The target was a DUF1878 family protein from Bacillus.

Target sequence: MEELYMENKALLDEIEQLKQQVAHLTFKQNLLFTNGSVERLVFDYDLTQIQFTQIMDLMDEYRKMIGEGKQVSHHEFEMQINAIVPDHGYHFAEAITYAFWENKRWEEVFNELYRGMEKYKYVKREI

Starting minibinder: MTEEEKEAIEELGAILSRFVNFPELATPREVEHLIEKFSGVQNPEAQRLIRLLREALEEAAAQ

Computed backbone of the complex, before any changes:
């Protein structure tokens, strides 16, 4: 009885692991198919779907705060991004926010947090 | 067609394609924002895209 229970549990655990692997590979396939600059960063930095969703939710929060006239800080934003994706270095927050801006997504966030920096002084989008 | 109408069709079309085909690559709040942003655009194609987006949001909420 105990041995059969342990064997069934091990098979159910393996099935769940395989389902998670398929879900993750499907997510990566969709990133490659879409082939946008945002999706390329998500793929290259090996973000999970959960991490990417958390980043997009944070973008939604910052757009709301900016629209309400609240003060926002790129330092605090970068700390919040690093909490979601701790292994990816200091520049990831800026890079993905810029990629969103290039694609006309959450433009307010890049404009408020980063656009005034010297390195973006001459940056313009192609129409 | 006005620049506002062109912008609406472009952005609403892009988010519709993303949210319908790859919902994991967008958020419902992102869709709601664009619907509100362009709700006043008096263009039949823009209003059609808004209707489709509202339907997509309702379907996602029913999941």
């Amino acid at each position: 009885m105990e041995e059969l229970y342990m064997e069934n549990k091990a098979l159910l655990d393996e099935i769940e692991q395989l389902k998670q692997q398929v879900a993750h590979l499907t997510f990566k396939q969709n990133l490659l198919f879409t082939n946008g600059s945002v999706e390329r960063l998500v793929f290259d930095y090996d973000l999970t779907q959960i991490q990417f969703t958390q980043i997009m939710d944070l973008m939604d929060e910052y757009r709301k705060m900016i629209g309400e006239g609240k003060q926002v800080s790129h330092h605090e934003f970068e700390m919040q991004i690093n909490a979601i994706v701790p292994d990816h270095g200091y520049h990831f927050a800026e890079a993905i926010t810029y990629a969103f801006w290039e694609n006309k997504r959450w433009e307010e966030v890049f404009n408020e947090l980063y656009r005034g920096m010297e390195k973006y002084k001459y940056v313009k989008r192609e129409i | 067609m006005t620049e506002e109408e062109k912008e609406a069709i472009e952005e609403l079309g892009a988010i519709l394609s993303r949210f319908v085909n790859f919902p994991e690559l967008a958020t419902p709040r992102e869709v709601e924002h664009l619907i509100e942003k362009f709700s006043g655009v008096q263009n039949p194609e823009a209003q059609r895209l808004i209707r489709l987006l509202r339907e997509a949001l309702e379907e996602a909420a029913a999941q």

The structures and binding effects described here are a prediction model's presumably sensible estimates, and none was measured.

## Step 1: T27S

The binder's loop residue T27 lay against target M56 and hydrogen-bonded to D60. Serine there underperformed the starting design in silico. The variant could not be placed reliably, so no contacts explain why removing a methyl group hurt.

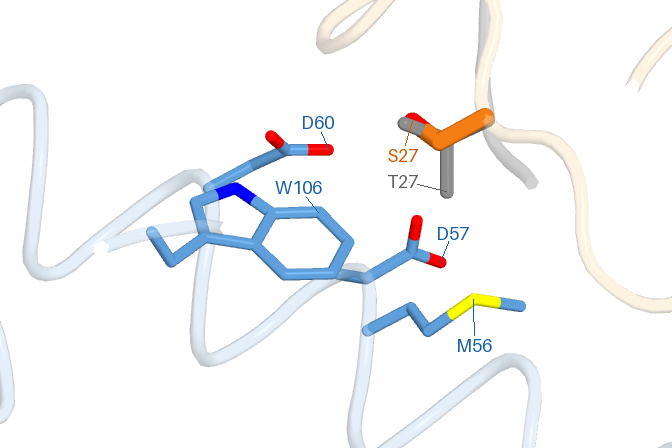
T27S laid onto the earlier pose, with the old side chain gray, the new one orange, and target M56, D60 and W106 blue. Dashes in these pictures mark polar contacts in a single prediction; the discussion ignores those that don't recur across predictions.

## Step 2: E11Q+A26L

On the binder, E11 in helix 1 grazed target K104, and A26 in the loop grazed target M56 and R105. The pair scored below the working design. Both new residues stayed peripheral, but binder E10 lost its salt bridge to target K104, and binder R18 its packing against target R105, which may account for the drop.

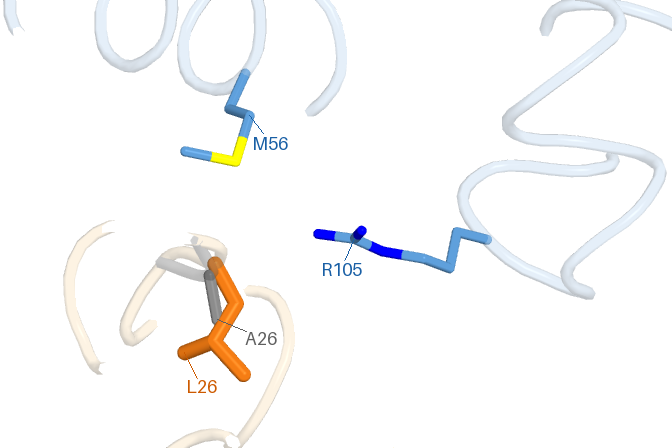
A26L beside target M56 and R105.

## Step 3: L25M

Binder L25, in the loop, rested on target F27 and F52, with its backbone hydrogen-bonded to R105. With methionine, the modelled interface deteriorated. M25 kept those contacts and also reached target N30 and L31, so the contacts do not explain the result.

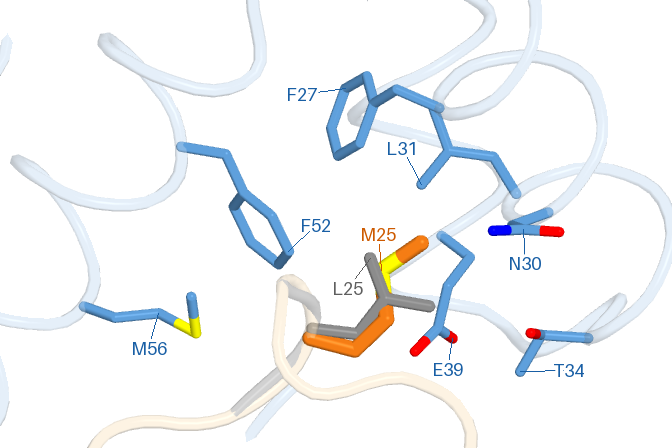
L25M among target F27, N30, L31 and F52.

## Step 4: E11Q+L25V

These replacements neutralized binder E11, near target K104, and shortened binder L25, which lay on target F27 and F52. The variant underperformed in silico. It docked differently, with V25 against target R40 and L41 and Q11 lacking a steady partner. Valine may be too short to hold the loop on the aromatic patch.

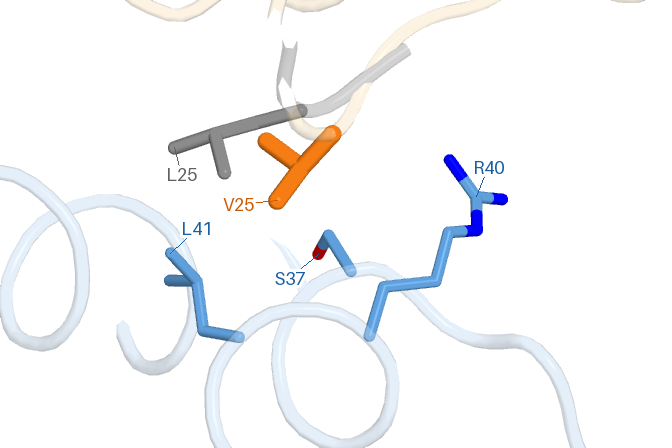
L25V near target R40 and L41, with the old binder laid onto the new pose.

## Step 5: R18W+H33E

Binder R18 in helix 1 formed a salt bridge with target E39 and leaned on the like-charged R105, while binder H33 in helix 2 touched target R63. Replacing both scored far below the working design and left no trustworthy pose. The lost salt bridge or tryptophan's bulk could be responsible, but so could H33E.

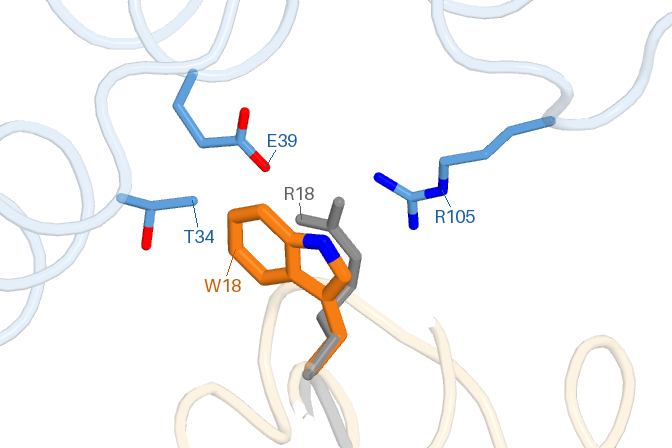
R18W laid onto the earlier pose, near target T34, E39 and R105.

## Step 6: L25V+R29Q

Valine again replaced binder L25, the partner of target F27 and F52, while glutamine replaced binder R29, which lay against target D60 from helix 2. The modelled interface deteriorated sharply, and the docking became uncertain. Trimming a hydrophobic anchor and removing a positive charge beside an aspartate may have compounded each other.

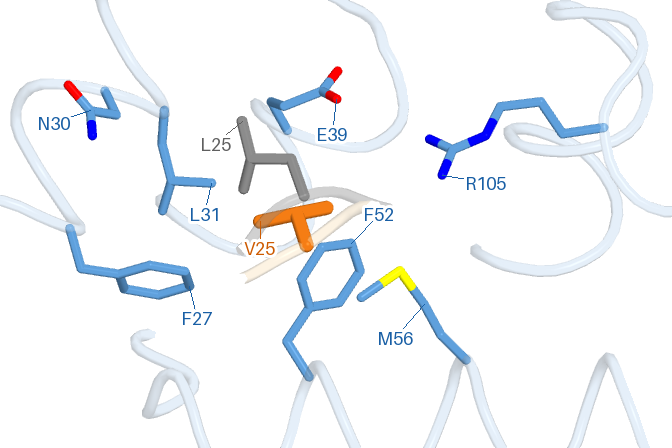
L25V laid onto the earlier pose, near target F27, F52 and R105.

## Step 7: E10L+R18Y

In the binder's first helix, E10 and R18 made salt bridges to target K104 and E39, respectively. The uncharged replacements scored below the working design. L10 found no lasting contact, while Y18 hydrogen-bonded to target E39 and touched T34 and R105. Binder E7 also came near target E107, so poorer charge pairing is a plausible cause.

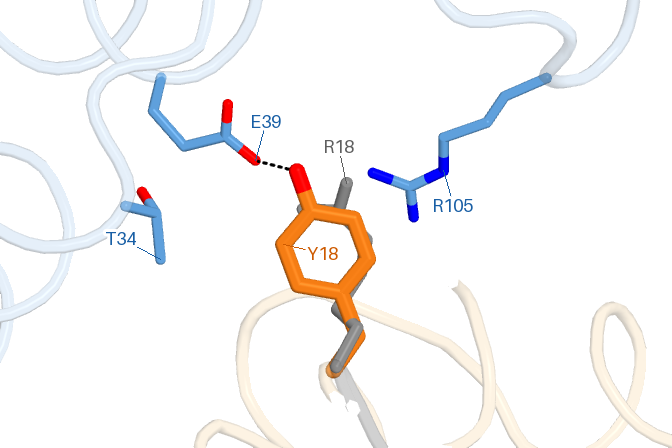
R18Y with target T34, E39 and R105.

## Step 8: E24A+T27S

In the binder loop, E24 lay on target F27 and Q49 and hydrogen-bonded to N30, while T27 engaged target M56 and D60. The smaller pair outperformed the start in silico and became the working design.

A24 kept the packing without the hydrogen bond, S27 kept threonine's contacts and added target W106, and binder L25 reached target N30. Since T27S alone had hurt, the gain seems to have needed E24A, perhaps because alanine let the loop settle without a charge against an aromatic ring.

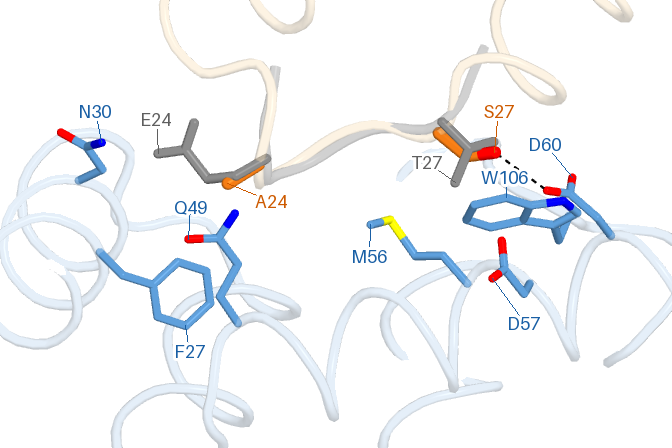
E24A+T27S with target F27, N30, Q49, M56, D60 and W106.

## Step 9: A24F+E30W

Binder A24 sat against target F27 and Q49, and binder E30 in helix 2 formed a salt bridge with target R105 and touched W106. Aromatic rings at both positions made the modelled interface deteriorate badly. No dependable pose emerged, possibly because of crowding, the missing salt bridge, or both.

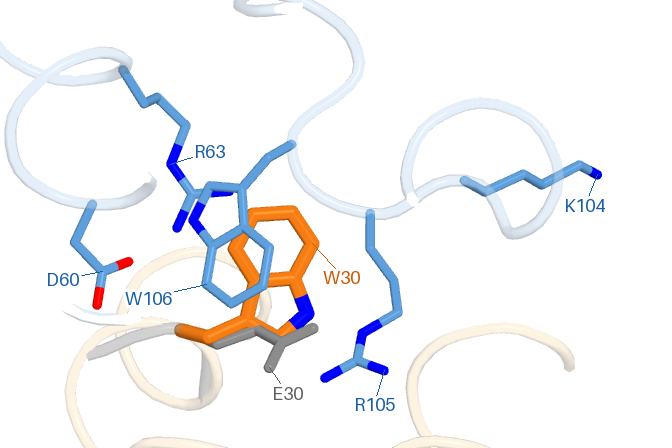
E30W laid onto the earlier pose, near target R105 and W106.

## Step 10: L25K

Lysine replaced binder L25, whose side chain now nestled against target F27, N30 and F52. This scored far below the working design, and the binder's placement was unresolved. Burying a charge in a largely hydrophobic site was probably too costly.

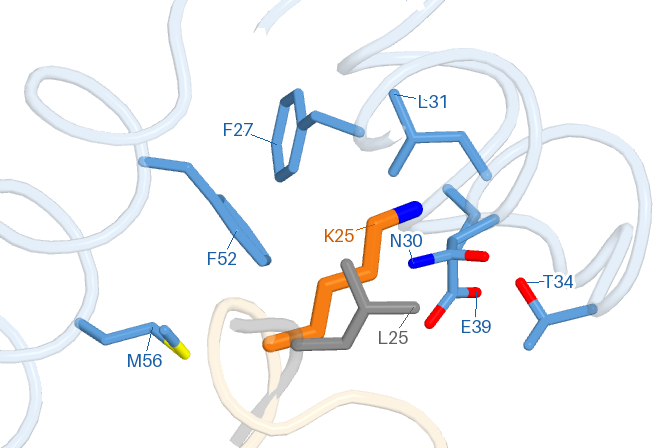
L25K laid onto the earlier pose, among target F27, N30 and F52.

## Step 11: A24R

Binder A24, in contact with target F27 and Q49, became arginine. The replacement underperformed in silico. The binder adopted another pose, where R24 made salt bridges to target D57 and D60 and hydrogen bonds with M56 and R105. These apparently did not make up for leaving the earlier arrangement.

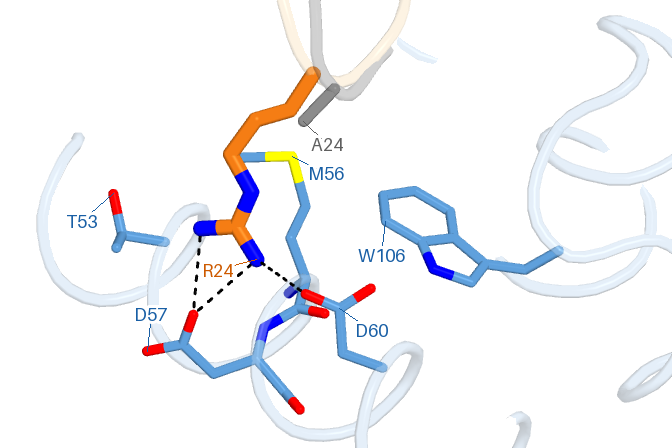
A24R near target M56, D57 and D60, with the old binder laid onto the new pose.

## Step 12: E11R+L25M

Binder E11 still only skimmed target K104, and binder L25 lay on target F27, N30 and F52. With arginine and methionine, the modelled interface improved, and both were carried forward.

R11 formed a salt bridge with target E107 and a hydrogen bond to the K104 backbone. M25 fitted against target F27, L31, E39 and F52. Binder F22 traded target F33 for F27 and L31, and the backbone of binder R29 bonded to target R63. Because L25M alone had hurt in the starting design, the charge reversal is the likelier contributor, though it was never tested separately.

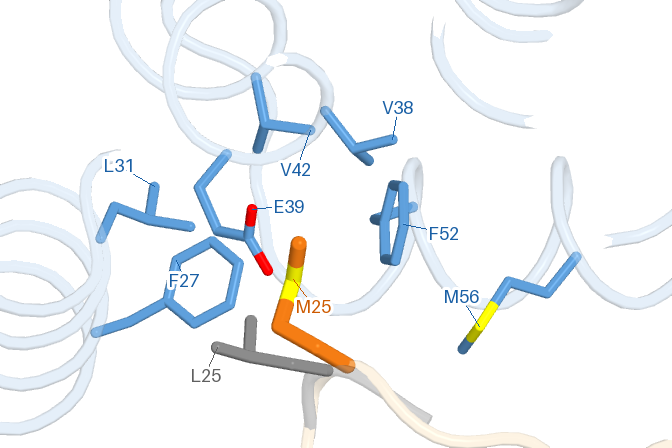
L25M among target F27, L31, E39 and F52.

## Step 13: R11Q+S27T

Binder R11 held target E107 and the K104 backbone, while binder S27 touched target M56, D60 and W106. The double replacement underperformed by a wide margin in silico. Q11 merely brushed target K104, T27 lacked the contact with target W106, and binder F22 slid back to target F33. Losing either the arginine's bonds or the serine's fit could explain it.

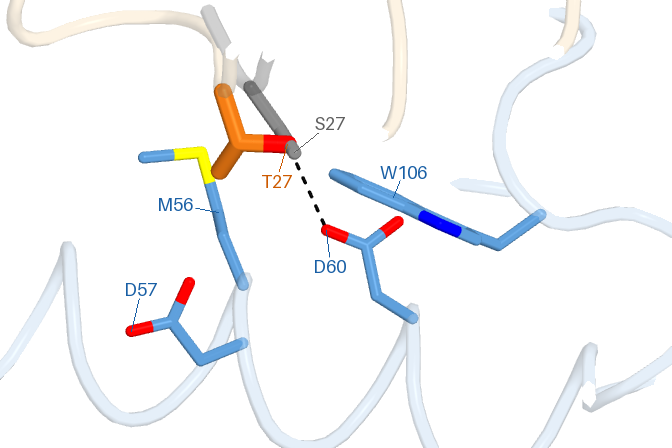
S27T with target M56, D60 and W106.

## Step 14: R29K

Binder R29 lay along target D60, its backbone bonded to R63. Lysine in its place scored far below the working design and gave no reliable pose. The charge was unchanged, so arginine's broader hydrogen-bonding group may have mattered, at least in this sequence.

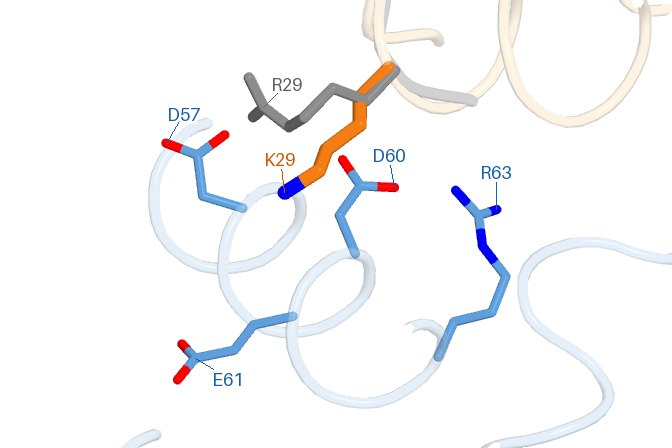
R29K laid onto the earlier pose, near target D57, D60 and R63.

## Step 15: A26V

The binder's loop residue A26 made only glancing contact with target M56 and R105. Valine outperformed it in silico and joined the working design. V26 remained marginal, and binder E10 lost its salt bridge to target K104, so the contacts offer no explanation. A β-branched side chain might have stiffened the loop.

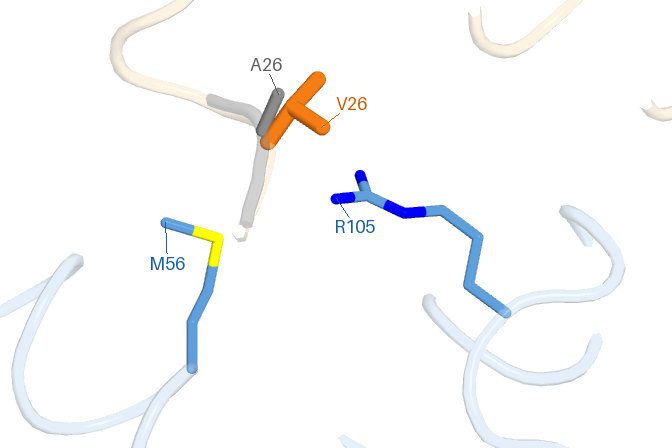
A26V beside target M56 and R105.

## Step 16: R29K+E55R

By now binder R29 made salt bridges to target D57 and D60 as well as its backbone bond to R63, while binder E55 in helix 3 had no steady target partner. The pair scored level with the working design and was not kept.

K29 retained only the packing against target D60, R55 stayed uninvolved, and binder E10 regained its bridge to target K104. Lysine was thus tolerated here, perhaps helped by V26 or R55, though the contacts leave that open.

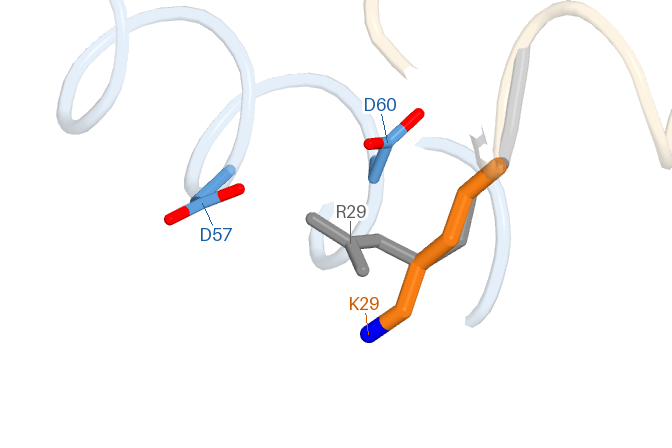
R29K with target D57 and D60.

## Step 17: F22E

Binder F22, in the loop, covered target F27, N30 and L31. With glutamate the modelled interface deteriorated severely, and no convincing pose remained. Exchanging a ring for a carboxylate presumably removed packing and put a charge against a hydrophobic surface.

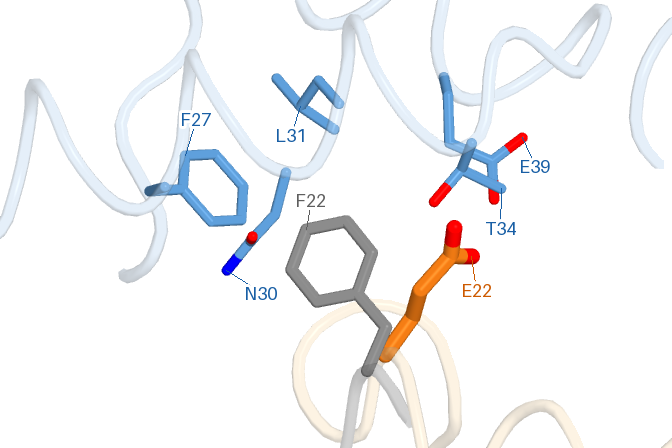
F22E laid onto the earlier pose, near target F27, N30 and L31.

## The final design and what the target wants

The best design came from step 15. It carried E11R+E24A+L25M+A26V+T27S and scored far above the start, with a confidently predicted interface.

Final sequence: MTEEEKEAIERLGAILSRFVNFPAMVSPREVEHLIEKFSGVQNPEAQRLIRLLREALEEAAAQ

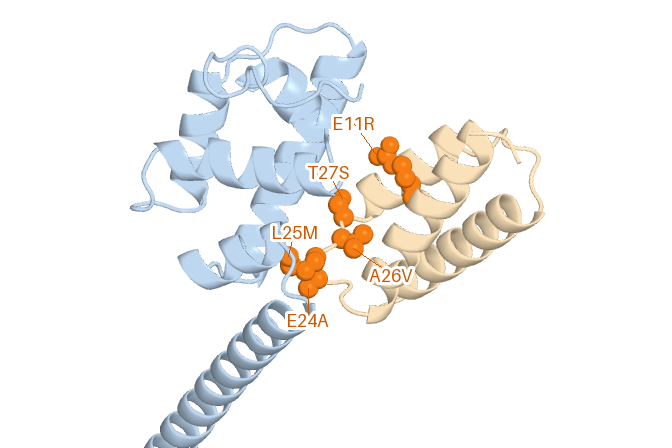
The final complex, with the target pale blue, the binder pale orange, and side chains that differ from the start as orange spheres.

The predictions favored a binder loop that covers the target's hydrophobic patch of F27, L31 and F52. That meant phenylalanine at binder position 22, a small alanine at 24, and methionine or leucine at 25, with its backbone bonded to target R105. Valine was preferred at 26, and serine at 27, bonded to target D60, was favored only alongside A24.

Around that loop, the predictions favored complementary charges: binder R11 against target E107, binder R29 against target D57 and D60, and binder E30 against target R105. Binder R18 and H33 added packing against target R105 and R63, although neither was tested alone.

In the models, the things to avoid were glutamate at binder position 22, arginine at 24 and lysine at 25, while lysine at 29 depended on the rest of the sequence. Valine at 25, leucine at 26 and aromatic residues at 18, 24 or 30 were also disfavored, but each was tried only in a pair, so their individual costs are uncertain.